# An antibody Fv against a Gp6-like head-tail connector protein

The target, a Gp6-like head-tail connector protein from Intestinimonas, possibly one domain of it: MKLSEILVSDVAEYVREEGDEPLLPHILDAARRYVLDYTGLSAEEADGHADLSIAALAVCADLYDRRTTAITGTIIAENPVVAQILGAHAVNLL

The starting Fv: VH: EVQLQESGPGLVKPGGSLSLSCAASGFTFSDYYMSWVRQTPERGLEWVAYIELFSSPSYAPSTVKGRFTVSRDNAKNTLYLQMNSLTSEDTAVYYCAAAKYGTYLSLDYWGQGTLVTVSS VL: DIQMTQSPASLSASVGDRVTITCRASENIYDFLAWYQQKPGKSPKLLVYNADTLAEGVPSRFSGSGSGTDFSLTISSLQPEDFATYYCQHGYGYTLTFGSGTKLEIK

Here is the predicted structure of the unmutated complex.
Amino acid sequence: MKLSEILVSDVAEYVREEGDEPLLPHILDAARRYVLDYTGLSAEEADGHADLSIAALAVCADLYDRRTTAITGTIIAENPVVAQILGAHAVNLL
Amino acid sequence: EVQLQESGPGLVKPGGSLSLSCAASGFTFSDYYMSWVRQTPERGLEWVAYIELFSSPSYAPSTVKGRFTVSRDNAKNTLYLQMNSLTSEDTAVYYCAAAKYGTYLSLDYWGQGTLVTVSS
Amino acid sequence: DIQMTQSPASLSASVGDRVTITCRASENIYDFLAWYQQKPGKSPKLLVYNADTLAEGVPSRFSGSGSGTDFSLTISSLQPEDFATYYCQHGYGYTLTFGSGTKLEIK
Repeated sequence: MKLSEILVSDVAEYVREEGDEPLLPHILDAARRYVLDYTGLSAEEADGHADLSIAALAVCADLYDRRTTAITGTIIAENPVVAQILGAHAVNLL
Repeated sequence: EVQLQESGPGLVKPGGSLSLSCAASGFTFSDYYMSWVRQTPERGLEWVAYIELFSSPSYAPSTVKGRFTVSRDNAKNTLYLQMNSLTSEDTAVYYCAAAKYGTYLSLDYWGQGTLVTVSS
Repeated sequence: DIQMTQSPASLSASVGDRVTITCRASENIYDFLAWYQQKPGKSPKLLVYNADTLAEGVPSRFSGSGSGTDFSLTISSLQPEDFATYYCQHGYGYTLTFGSGTKLEIK
């Protein structure tokens, strides 16, 4: 699944939300933006790496558990799966 | 240069149908949520529908009766609005607008608008 | 549905004045609020998104502030080209709603 192809319903299923949670579309947008900002990739370049969608869903789950759209360094620094996937694709370190 | 160009103006009798299109250029169309927004002097700006990057639409409550259908063709860089069972309350200037992925529904690009008139 | 109350409906001011336009949401919309400028016969133009972030190319005399339910747009020193109608818009949840607009007129 490409990063751009993630639906709000995919996020809802991933976090096991059964109702309409108004934060979900904003959680998805925040997670996608974080992935793009972290890697330095364009949206089109990021769609070439399917594991970035896994990282985005993991960020969505973390934001959902906290009921927030605010990503802090503490939240992401404590998620090694996300850091490992994003680090593998980051262009800004080169 | 970014451009959004709605189809030309339309005049329709009550109960009729009209299809609008919006041709996009100068940006990566598939990176954008696409929206239809209409405007009258009496009601101001009113959101009609948006469609996310590939096909999940959302409609304003004013379209809850299933009269309007939004769709997109990313291969043609085109947004569509099918309007059925039109009434005089649907008379407005219709704008095509775009929000970039990751800036959710902040409409950065707008077309110049097209007038739809519903009158007998 | 989330209601947006925009005030004032109209405002008269002079070049060089500082003006503030407000927008209130009926429920918490966090920072998912945008501001638009519209001149007669033209389409709207995005000024501010996420409550306080200026869109590209927007002059620094414009600023947005607020979160939750209470938001404002401030123009620090009015220029002749700033006389227009201004709209707020929320994009929270699955819907969009615009405010009713504020017409800014020359005094």

The site centered on the target's helical stretch from L23 to L36. VL approached P22, L23 and H26, while VH Y104 lay across P25, H26 and D29. Farther along, VH Y33 hydrogen-bonded to R32 and VH Y101 rested on L36. Near the target's N-terminus, VH F54 covered S4 and E5.

All structures and outcomes here were computed, and none was tested experimentally. Binder residues carry VH or VL and are numbered sequentially along each chain; unprefixed residues belong to the target. Each round was compared with the reference, the best design up to then.

## Round 1: VL G93->R

This variant was predicted to bind far more weakly than the reference. The CDR-L3 glycine had hydrogen-bonded to H26 through its backbone, but with arginine no reliable complex emerged. A long, charged side chain may not have fitted so close to the target.

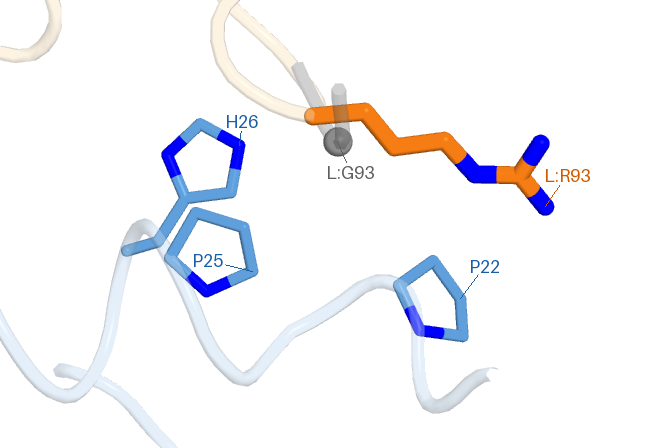
VL G93->R near P22, P25 and H26, with the old side chain gray, the new one orange and target residues blue. These views use one predicted model apiece and draw its polar contacts as dashes; the text goes by what most predictions agree on, which may be fewer bonds.

## Round 2: VH F54->S

Here the forecast was better binding. In CDR-H2, phenylalanine had lain against S4 and E5, whereas serine hydrogen-bonded to the backbone of S4. A small hydroxyl group probably suited this polar patch better than an aromatic ring. The variant became the reference.

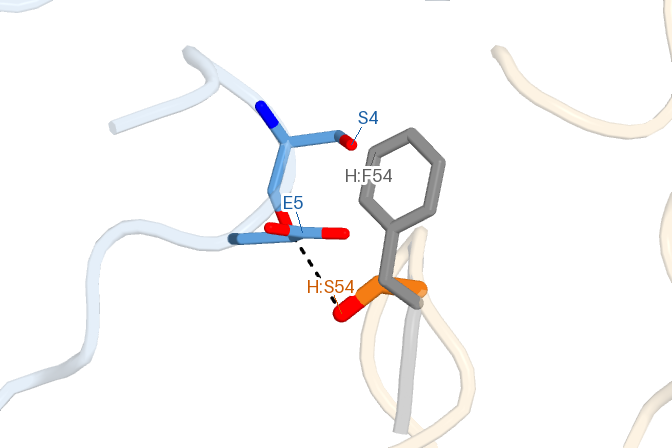
VH F54->S beside S4 and E5, with the old binder superimposed on the new pose.

## Round 3: VH L53->R

The substitution was computed to be strongly unfavorable. The CDR-H2 leucine had leaned on R32, and its replacement left the binding geometry uncertain. Arginine would have brought both extra length and a like charge to that contact.

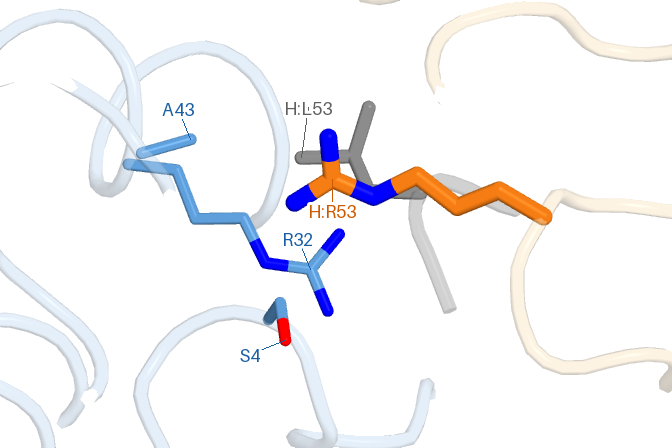
VH L53->R with S4, R32 and A43.

## Round 4: VL F32->E

Glutamate here left the predicted affinity severely compromised. The CDR-L1 phenylalanine had nestled against L23, H26 and T69, and the variant had no convincing pose. A carboxylate was presumably a poor substitute for a broad nonpolar face.

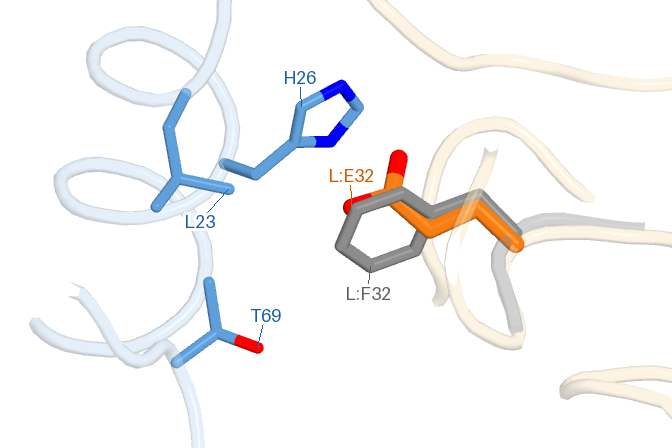
VL F32->E near L23, H26 and T69, with the variant placed on the earlier design's pose.

## Round 5: VH L53->H

Weaker binding than the reference was expected of this variant. Histidine touched S4 instead of R32. VH Y33 lost its hydrogen bond to R32, VH Y101 left R33 and L36, and VH K100 came near the like-charged R33. Together with the arginine result, this suggested that an aliphatic group sat better than a polar one against R32.

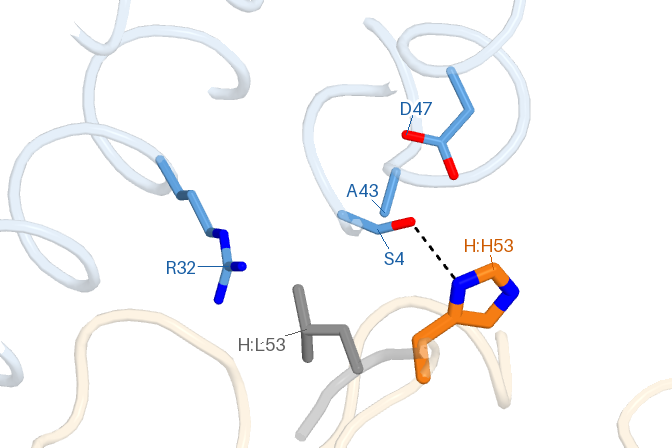
VH L53->H among S4, R32, A43 and D47.

## Round 6: VL G93->L

The prediction was much worse binding. Glycine's backbone bond to H26 gave way to a complex that could not be modelled with confidence. Since uncharged leucine fared like arginine, bulk seemed the likelier problem.

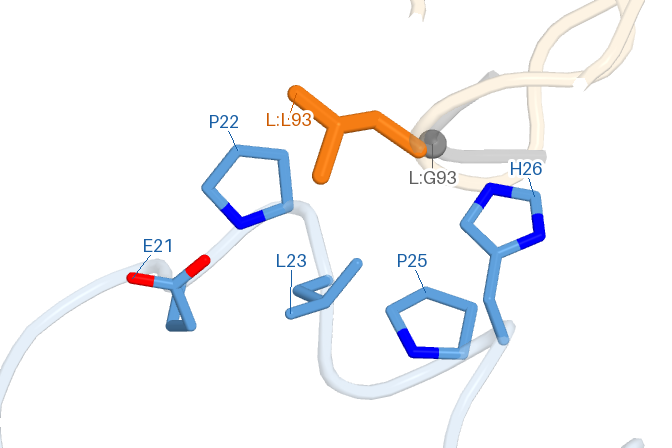
VL G93->L near E21, P22, L23, P25 and H26, with the variant placed on the earlier design's pose.

## Round 7: VH S56->T

This substitution had essentially no predicted effect. The CDR-H2 serine had only grazed L7, and threonine made no lasting contact, consistent with a peripheral position. VH L53 also lost its contact with R32, and VH Y104 its backbone bond to D29, at no evident cost. The reference was kept.

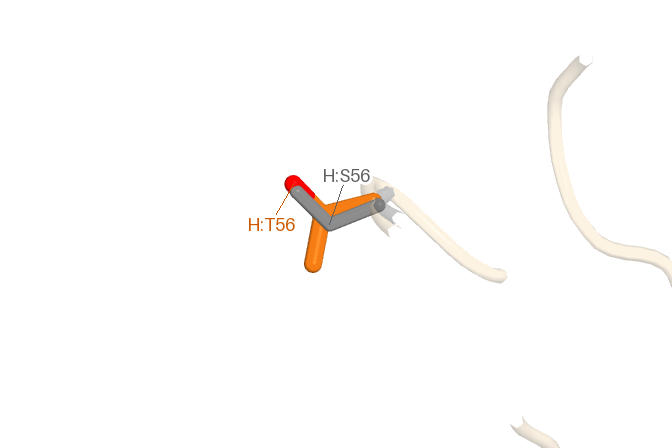
VH S56->T, with no target residue near enough to be drawn.

## Round 8: VH S30->V

With valine in CDR-H1, the computed affinity fell. Both the old and new side chains merely brushed A43 and E44, so the contacts did not explain the decline.

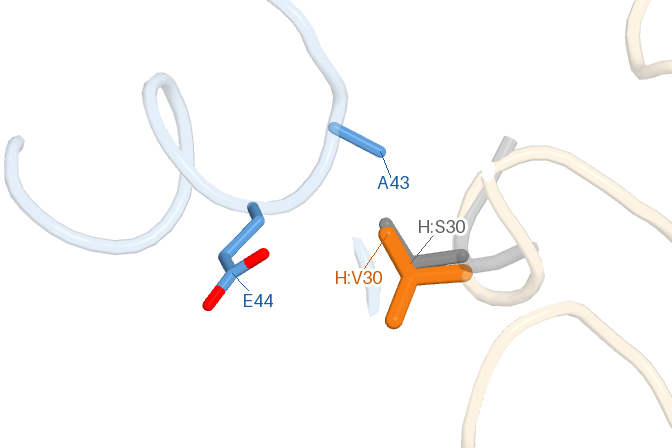
VH S30->V beside A43 and E44.

## Round 9: VL F32->V

The variant was expected to bind much more weakly than the reference, and no dependable pose was found. Valine was nonpolar, but probably too short to span L23, H26 and T69 as phenylalanine had. Hydrophobicity alone appeared insufficient.

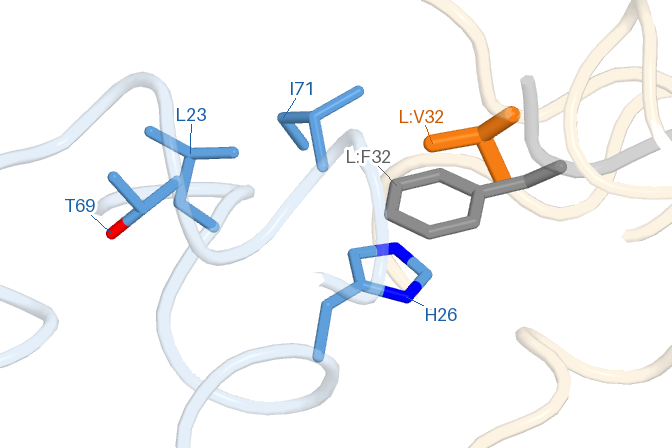
VL F32->V with L23, H26, T69 and I71.

## Round 10: VH G102->Y

The outlook was for worse binding. This CDR-H3 glycine had made backbone hydrogen bonds to D29 and R33; tyrosine only lay against R33. Also lost were the VH E52 salt bridge to R32, the VH D31 bond to the A43 backbone and the VH Y33 contact with D29. New contacts formed with R32, P25 and D20, but the ring probably prevented the loop's backbone from approaching the helix as before.

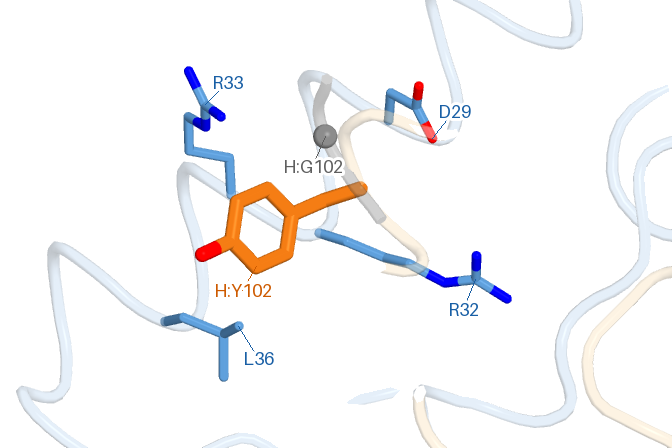
VH G102->Y with D29, R32, R33 and L36, the old binder superimposed on the new pose.

## Round 11: VL G93->A

Alanine was computed to be neutral. It kept the backbone bond to H26 and added contact with P22. VL Y30 gained contact with L23, while VL G91 lost its bond to H26. There seemed to be room for a methyl group, though not for leucine or arginine. The reference retained glycine.

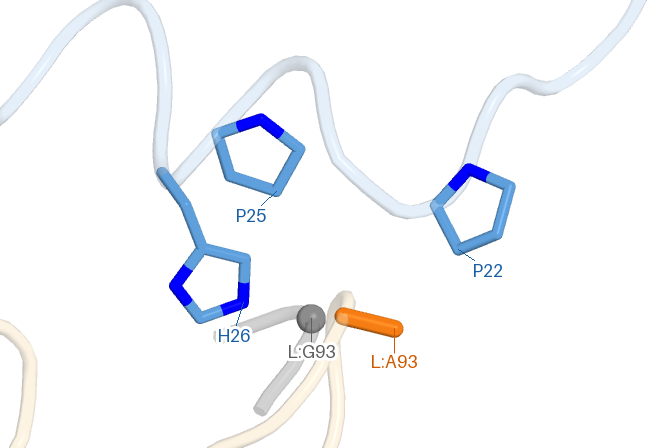
VL G93->A with P22, P25 and H26.

## Round 12: VH Y101->F

Removing this CDR-H3 hydroxyl lowered the predicted affinity. Tyrosine had rested on R33 and L36, while phenylalanine rested on R32 and L36. VL F32 lost L23, although VH Y104 gained P25 and D29, and VL Y94 gained D20. The hydroxyl had shown no hydrogen bond to the target, so the cause was unclear.

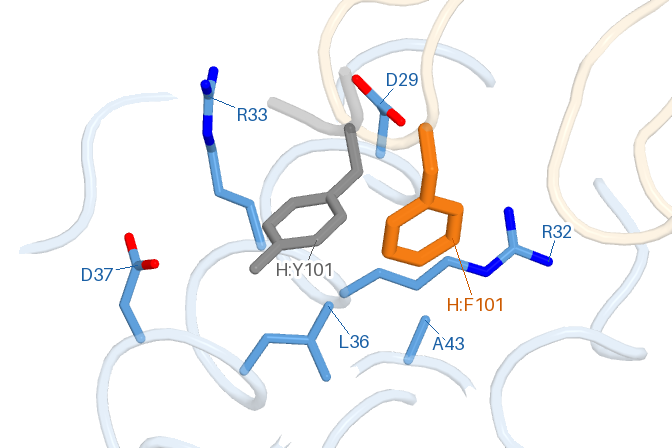
VH Y101->F among D29, R32, R33, L36, D37 and A43.

## Round 13: VL F32->Y

Far weaker binding than the reference was forecast. One added hydroxyl was enough to leave the pose unresolved. Given the glutamate and valine results, the surface formed by L23, H26 and T69 seemed to select for both the size and the nonpolar edge of phenylalanine.

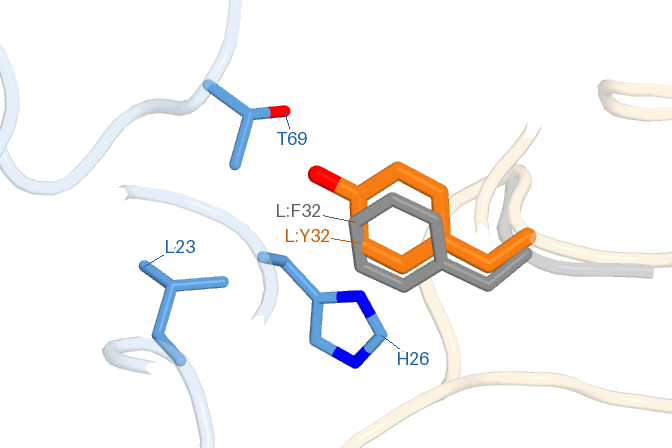
VL F32->Y near L23, H26 and T69, with the variant placed on the earlier design's pose.

## Round 14: VH P57->T and VH Y101->I

Together, these substitutions pointed to better predicted binding. In CDR-H2, proline had pressed against L7, which threonine only skimmed. In CDR-H3, isoleucine exchanged tyrosine's contacts with R33 and L36 for R32 and R33. Its backbone also hydrogen-bonded to R33, as VH G102 lost its own bond there.

A branched aliphatic group may have fitted the arginines' hydrocarbon stems, but neither substitution was tried alone, so neither could be credited. Both entered the reference.

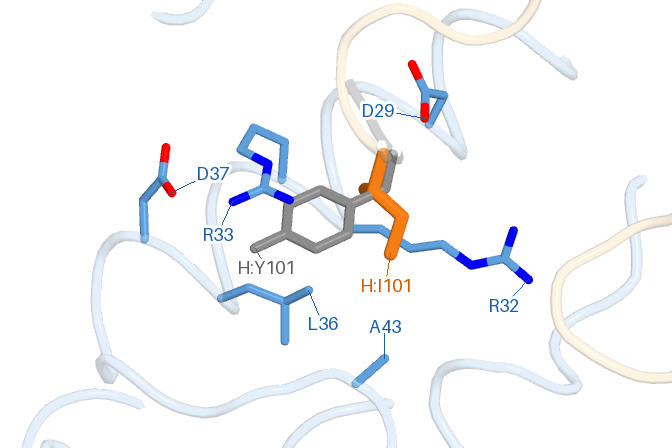
VH Y101->I among D29, R32, R33, L36, D37 and A43.

## Round 15: VH E52->D

The substitution made little modelled difference. The CDR-H2 glutamate had formed a salt bridge with R32, whereas the shorter aspartate had no persistent contact. VH Y33 also lost its bond to R32. VH D31 shifted from S42 to A43, and VH S54 gained contact with E5. The salt bridge was apparently dispensable or compensated for, and the reference kept glutamate.

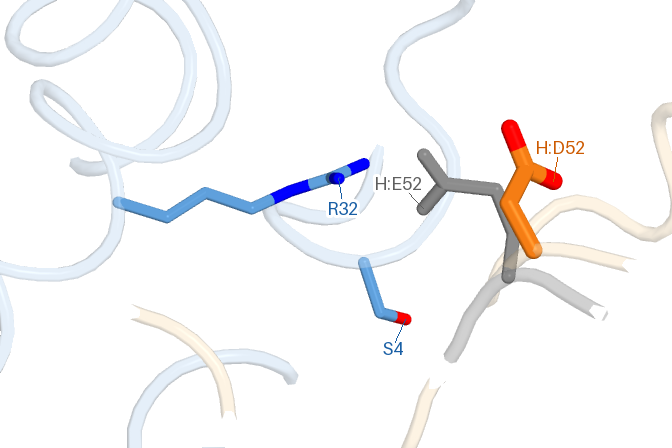
VH E52->D with S4 and R32.

## Round 16: VL G91->D

Introduced into CDR-L3, aspartate improved the predicted affinity. It kept glycine's backbone bond to H26, and the only other contact change was that VH D31 left S42. A carboxylate near histidine might have been electrostatically helpful, but no new contact accounted for the gain. The substitution was carried forward.

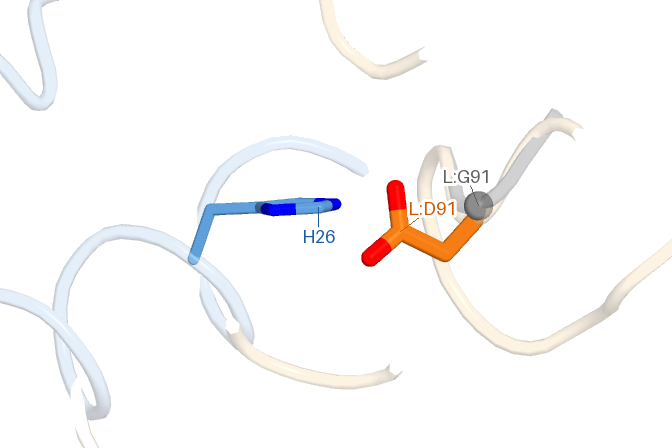
VL G91->D beside H26.

## The resulting Fv

The best design carried VH F54->S, VH P57->T, VH Y101->I and VL G91->D: VH: EVQLQESGPGLVKPGGSLSLSCAASGFTFSDYYMSWVRQTPERGLEWVAYIELSSSTSYAPSTVKGRFTVSRDNAKNTLYLQMNSLTSEDTAVYYCAAAKIGTYLSLDYWGQGTLVTVSS VL: DIQMTQSPASLSASVGDRVTITCRASENIYDFLAWYQQKPGKSPKLLVYNADTLAEGVPSRFSGSGSGTDFSLTISSLQPEDFATYYCQHDYGYTLTFGSGTKLEIK

It was predicted to bind far better than the starting Fv, with a confidently modelled interface.

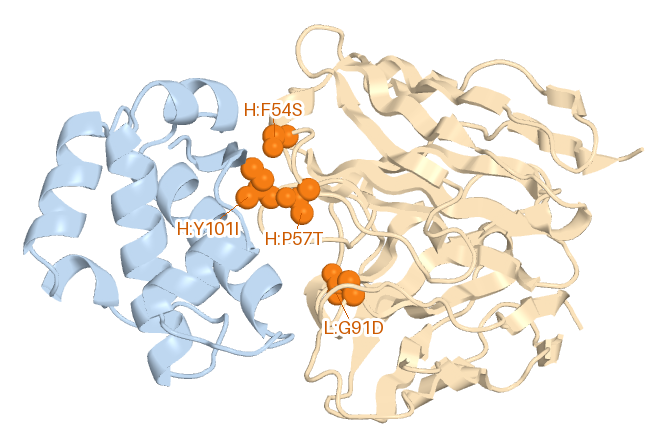
The whole final complex, with the target pale blue, the binder pale orange and side chains that differ from the start shown as orange spheres.

## What the target wanted

The predictions favored close backbone contact with the target's central helix. H26 bonded to the backbones of VL D91 and VL G93, and D29 to those of VH G102, VH T103 and VH Y104. They favored glycine at VH 102, glycine or alanine at VL 93, and aspartate over glycine at VL 91.

Aromatic rings flanked these bonds. VL F32 covered L23 and H26, and none of its tested replacements was tolerated. VH Y104 lay on P25, H26 and D29, VL Y92 on P22, and VL Y94 on V8, D20 and P25, though these tyrosines were never varied.

Around R32, the predictions favored leucine at VH 53 and, in combination with VH T57, isoleucine at VH 101, which finally touched R32, R33 and L36. The VH E52 salt bridge seemed optional. Serine was preferred at VH 54, although its bond to S4 was not evident in the final complex.

The changes to avoid, on these predictions, were bulk at VL 93 or VH 102, arginine or histidine at VH 53, valine at VH 30 and phenylalanine at VH 101.